The surface of the BrnT family toxin that this minibinder covered was a stretch of beta sheet, bordered by loops and helices. Aromatic and aliphatic side chains made an oily patch there, with polar and charged groups around it.

The target sequence: MIKFDWDPAKAASNLRKHGVSFEEAKSVFYDEFAIQFYDASHSSDEERFLMLGMSSGAHLLLVCHCERDSGGVIRIISARKATQHESSFYGQ

The starting binder: MSEVLKKLKELEEEIKKIKNKEDAKRVAKKIKEFVREYNVEDYSDEEENQYVYILLLFRRKIAKVSGNPKGANYFKIYFEQ

Modelled complex:
């Protein structure tokens, strides 16, 4: 239904660094209460967004992503567990 | 405290003071200037966490001054000026 892609090397490094697989990160995009927001730090080539949402593993994650093919594909760039401070925004 | 973290905390205070759309546009310009000056790829974990926090706080403030916001593209317009 939602189409995803990612760089396999980036997924492997993310799992080592953060303990979060990109397979789990995909599940955040099915959370109807997730919060998507713009990442101003990437200005021109490929706009980046952040998704704060609940995963299939019952973890609140922060997922960095961009959109490809006019929004038809979501490319996952990184994922980690949300901090307590960030978690306070979920459900608002 | 690092210079990046100090400036991020200053931005946090500016965001808290947003009362209207004009304030939001002014603060968005400051965030844009900040990210141009300090490459996000050089941030420590603490600096990155603070950066994400100010984006979340900004999103919440924009929602309050803009009424009924929808999606991330709503907030992107404040960075396009």
């Amino acid at each position: 239904m939602i189409k995803f892609d990612w760089d396999p090397a980036k997924a492997a490094s993310n799992l080592r660094k953060h303990g979060v697989s990109f397979e789990e990160a995909k599940s955040v995009f099915y959370d109807e209460f997730a919060i998507q927001f713009y990442d101003a730090s990437h200005s021109s080539d490929e706009e980046r967004f952040l998704m704060l949402g609940m995963s299939s593993g019952a973890h609140l994650l922060l997922v960095c992503h961009c959109e490809r093919d006019s929004g038809g594909v979501i490319r996952i760039i990184s994922a980690r567990k949300a901090t307590q401070h960030e978690s306070s925004f979920y459900g608002q | 405290m690092s210079e990046v973290l100090k400036k991020l905390k200053e931005l946090e205070e500016e965001i808290k003071k947003i009362k209207n759309k004009e304030d939001a546009k002014r603060v968005a310009k400051k965030i844009k200037e900040f990210v141009r000056e300090y490459n996000v790829e050089d941030y420590s974990d603490e600096e990155e966490n603070q950066y994400v926090y100010i984006l979340l706080l900004f999103r919440r403030k924009i929602a309050k001054v803009s009424g009924n916001p929808k999606g991330a593209n709503y907030f992107k317009i404040y960075f396009e000026q």

All structures and outcomes here were computed, with binding judged from modelled interfaces rather than measured. At the start, the binder's third helix lay across the target's F37 and F89, while its fourth reached Y38, E47 and F49. Each candidate added binder mutations to the working design, the best so far, and was compared with it.

The first candidate combined L55->T, L56->F, R60->Q and A72->E, and its predicted affinity was far lower. Both leucines had rested on the target's F37, with L56 also reaching E86 and F89. The model could not place the new binder reliably, but a more polar threonine and a bulkier phenylalanine may have fitted that patch poorly.

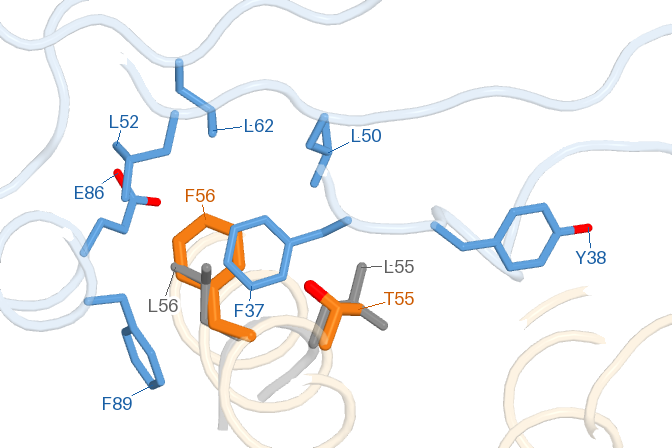
L56->F and L55->T near the target's F37, E86 and F89, with old side chains in gray, new ones in orange and target residues in blue. The close-ups each come from a single predicted structure, whose polar contacts are dashed; the description keeps to bonds found in a majority of the models.

With E48->Y, R60->Q and A72->P, predicted affinity increased, and this became the working design. The new tyrosine grazed the target's L50, L62 and R80, where glutamate had made no lasting contact. Glutamine kept arginine's contact with target F89, while proline lost alanine's with Q36, F37 and F49. The binder's L56 also reached target L52. Better coverage of the oily patch may have helped, though no mutation could be credited alone.

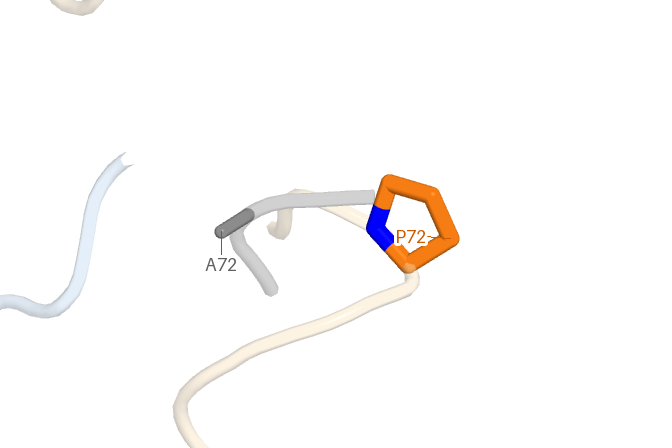
A72->P, with the old binder overlaid on the new pose and no target residue near enough to draw.

Next came L56->F, L57->R, Y78->K and Q81->N, which left the binder much less likely to bind, by the model. No dependable pose emerged. Positions 78 and 81 had made no regular contact, whereas both leucines had touched the target's F89, so added bulk and charge beside that ring were the likelier culprits.

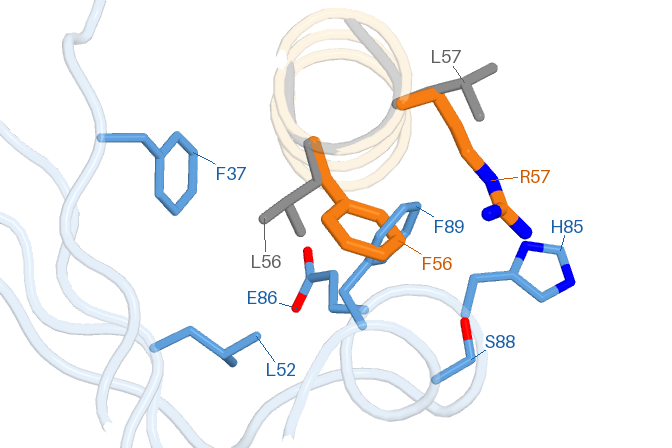
L56->F and L57->R overlaid on the earlier pose, near the target's F37, L52 and F89.

V35->M, D45->F, Y48->H and N49->G lowered predicted affinity sharply. The binder's D45 had formed a salt bridge with target K17, and its N49 a hydrogen bond with R80. Neither phenylalanine nor glycine could supply those side-chain bonds, and glycine tends to loosen a helix. With the pose uncertain, these remained only possible causes.

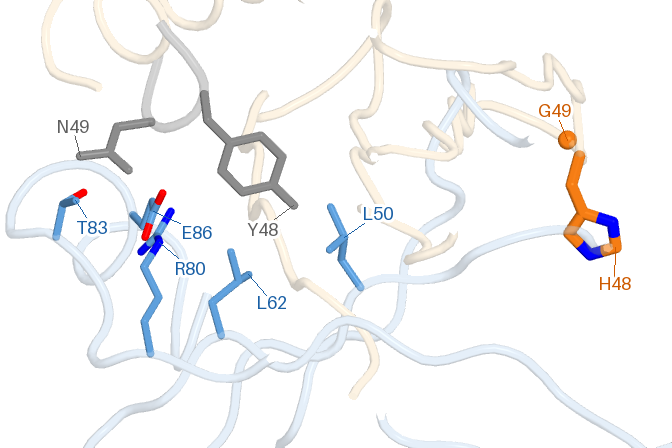
Y48->H and N49->G overlaid on the earlier pose, near the target's L50, L62 and R80.

The pair K19->E and F58->L was expected to help, and both were carried forward. Neither position touched the target consistently before or after, so the contacts did not explain the gain.

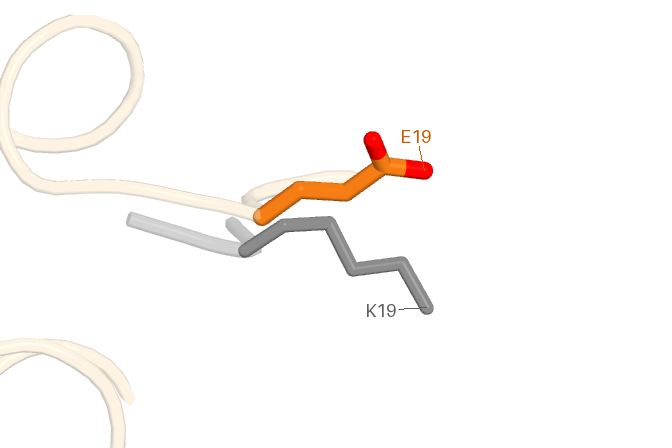
K19->E, with no target residue close enough to be shown.

After N49->M and L56->R, predicted affinity was much lower, and the binder's placement became unclear. Methionine could not reproduce asparagine's hydrogen bond to the target's R80. Arginine brought a long, charged side chain to a position between target F37 and F89, which probably suited a compact leucine better.

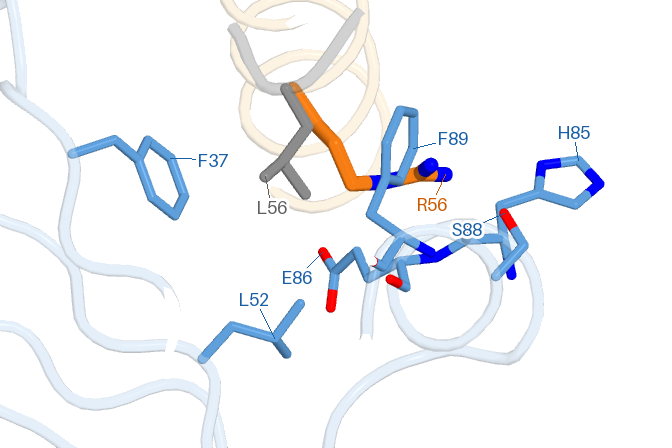
L56->R overlaid on the earlier pose, among the target's F37, L52, E86 and F89.

A candidate carrying Y51->G, V52->N and K76->P was far less likely to bind, by the model. The binder's Y51 had hydrogen-bonded to the target's D39 and the backbone of A40 and S41. Its V52 had nestled among target F37, L50, L62 and E86, and its K76 had paired with E47. No trustworthy pose remained, perhaps because all these anchors changed at once, with glycine and proline also straining their helices.

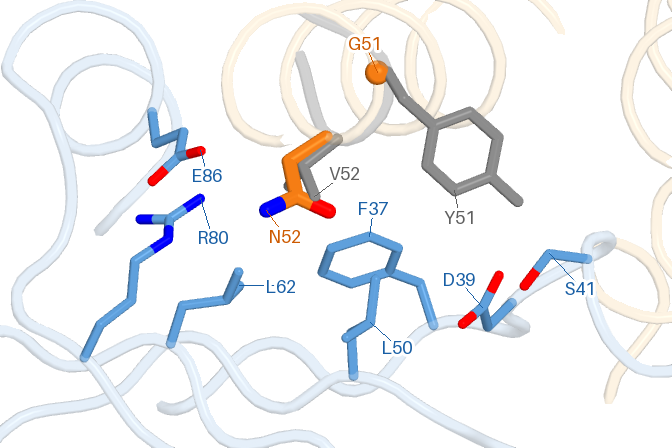
V52->N and Y51->G overlaid on the earlier pose, near the target's F37, D39, S41 and L62.

Predicted affinity decreased with L55->S, L57->Q, R59->K and F79->D. Serine and glutamine still touched the target's F37 and F89, respectively, but offered less nonpolar surface. Lysine kept arginine's contacts and added a backbone hydrogen bond to target Q36. Aspartate gave up phenylalanine's hold on target Y38 and A40 for a backbone bond to S44. The binder's K32 gained hydrogen bonds too, yet these apparently did not repay the lost hydrophobic packing.

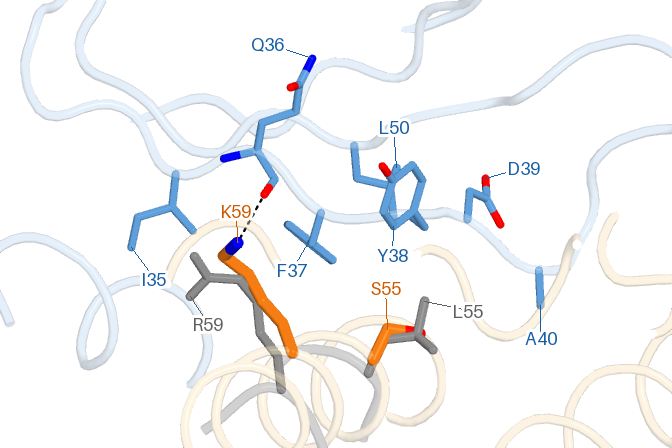
R59->K and L55->S beside the target's I35, Q36 and F37.

E41->Q, R59->T and P72->F were expected to hurt considerably. Glutamine lost the salt bridge to the target's R48, and threonine touched target F37 but no longer I35. Proline, which in the working design now rested against target Q36 and F49, gave way to a ring with no stable contact. The binder's F75 also left target F37 and Y38, suggesting that the fourth helix had shifted.

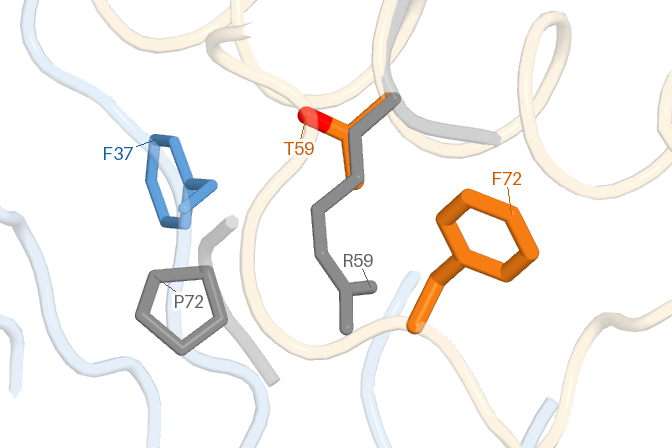
P72->F and R59->T near the target's F37, with the old binder overlaid on the new pose.

For N39->P, V40->T, K70->I and N73->Y, predicted affinity was higher, and the set joined the working design. Threonine kept valine's contact with the target's S41 and added a hydrogen bond through its hydroxyl. Tyrosine, where asparagine had been out of contact, lay against target F49 and hydrogen-bonded to E67. Positions 39 and 70 stayed clear of the target. Adding hydrogen bonds without giving up packing plausibly explained the gain.

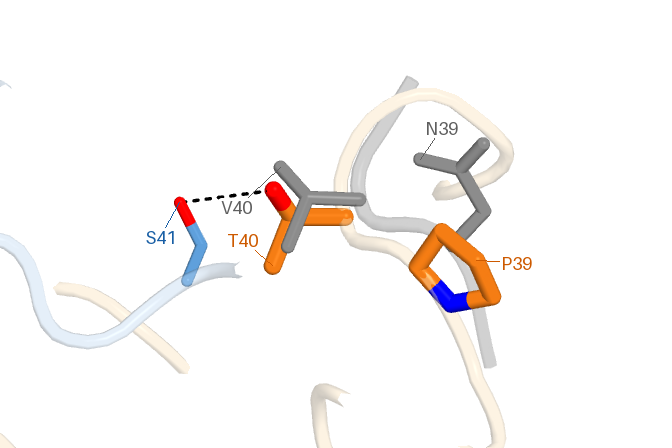
V40->T and N39->P near the target's S41.

The combination D45->A, L55->Y, Q60->L and K76->L brought a large drop in predicted affinity and no convincing pose. It removed the charges that had paired with the target's K17 and E47. Tyrosine may also have crowded target F37, while the effect of leucine in place of glutamine beside F89 could not be separated out.

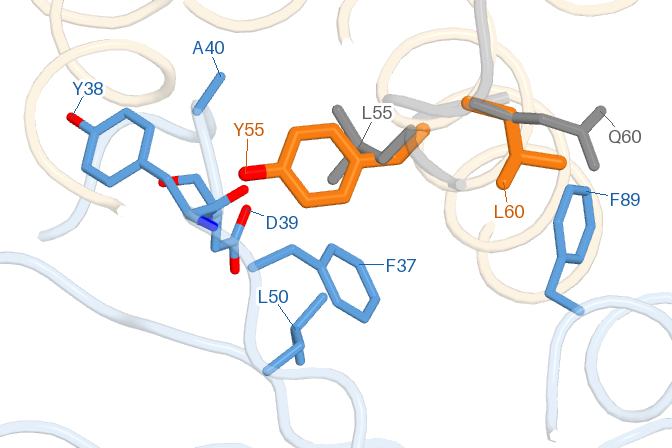
Q60->L and L55->Y overlaid on the earlier pose, near the target's F37 and F89.

With T40->V, E41->D, Y73->F and F75->L, the binder was much less likely to bind, by the model. Valine and phenylalanine lacked the hydroxyls that had bonded to the target's S41 and E67, and the phenylalanine no longer met target F49 either. Leucine kept target Y38 but lost F37, as did the binder's P72. Position 41 only brushed target H42, before and after. Conservative-looking swaps had thus removed both polar and nonpolar contacts.

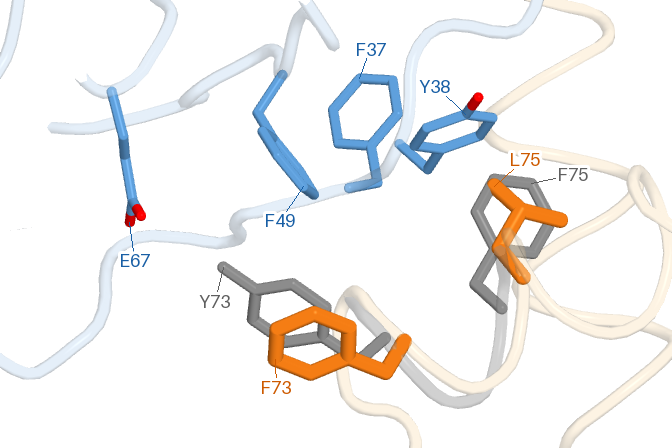
F75->L and Y73->F near the target's F37, Y38, F49 and E67.

Predicted affinity fell steeply with K32->L and K76->H. Position 32 made only glancing contact either way. Histidine still lay against the target's Y38, but offered E47 a hydrogen bond in place of lysine's salt bridge, and the binder's P72 slipped off target F37. A shorter, mostly neutral side chain was probably a poorer partner for the glutamate.

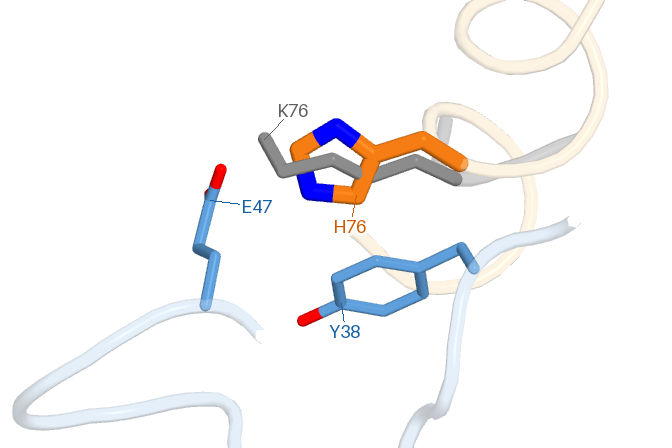
K76->H beside the target's Y38 and E47.

T40->D, E41->L and Y73->P were expected to hurt a great deal. Aspartate kept the hydrogen bond to the target's S41 but set a negative charge near its D39, a likely repulsion. Leucine lost a faint touch on target H42, and proline lost tyrosine's contacts with F49 and E67. The binder's L56 and P72 also drew away from target L52 and F37, respectively.

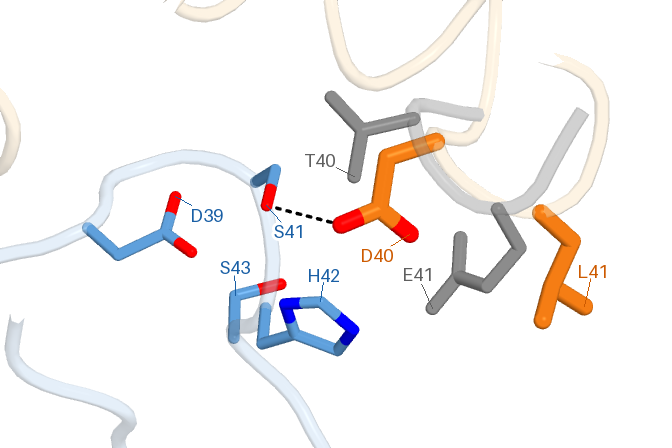
T40->D and E41->L near the target's D39, S41 and H42.

Under D45->F, L57->D, F75->H and K76->E, predicted affinity was far lower. The salt bridges to the target's K17 and E47 both vanished, and aspartate only skimmed the F89 ring that leucine had covered. Histidine left target F37, though it kept Y38, reached F49 and hydrogen-bonded to E47. New bonds from the binder's R59 and Y74 to the target backbone apparently could not compensate.

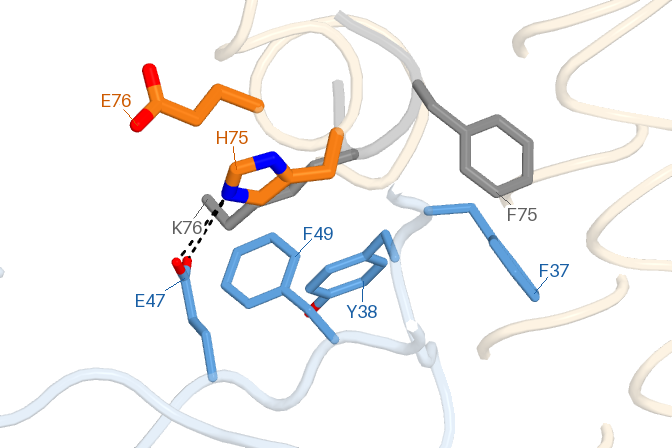
F75->H and K76->E near the target's F37, Y38, E47 and F49.

Y48->E, L56->N, P72->W and Y73->K made binding much less likely, by the model, and left the pose unresolved. Asparagine put a polar group where leucine had met the target's F37, L52 and F89. Tryptophan may have been too large for proline's place against target Q36, F37 and F49, and lysine removed the neighboring aromatic ring.

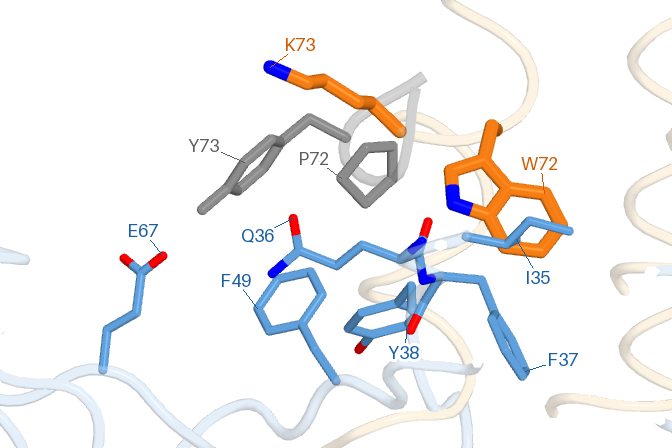
P72->W and Y73->K overlaid on the earlier pose, near the target's Q36, F37, F49 and E67.

The best design overall carried K19->E, N39->P, V40->T, E48->Y, F58->L, R60->Q, K70->I, A72->P and N73->Y. Its interface was modelled with confidence, and its predicted affinity was far higher than at the start.

The final binder: MSEVLKKLKELEEEIKKIENKEDAKRVAKKIKEFVREYPTEDYSDEEYNQYVYILLLLRQKIAKVSGNPIGPYYFKIYFEQ

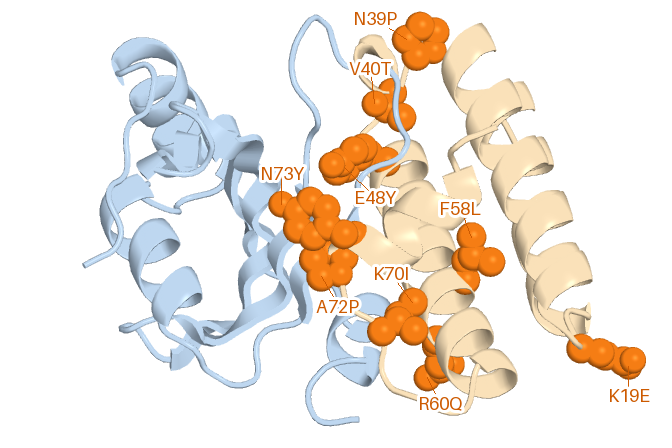
The final complex, with the target in pale blue, the binder in pale orange and side chains that differ from the start as orange spheres.

Because mutations came in groups, the preference at any one position remained an inference. The predictions favored modestly sized hydrophobic side chains at binder positions 52, 55, 56 and 57, covering the target's patch around F37 and F89. They favored aromatic rings at binder positions 75 and 79 against target Y38, and a compact residue at 72.

Around that core, the favored binder had D45 and K76 for salt bridges with target K17 and E47, and a long side chain at 59 to reach target I35. Its T40, N49, Y51 and Y73 supplied hydrogen bonds to the target's S41, R80, D39 and E67, respectively. The predictions argued against bulky, polar or charged replacements for the central leucines, acidic residues beside target D39 or E47, and trading away salt bridges or hydrophobic packing for extra hydrogen bonds.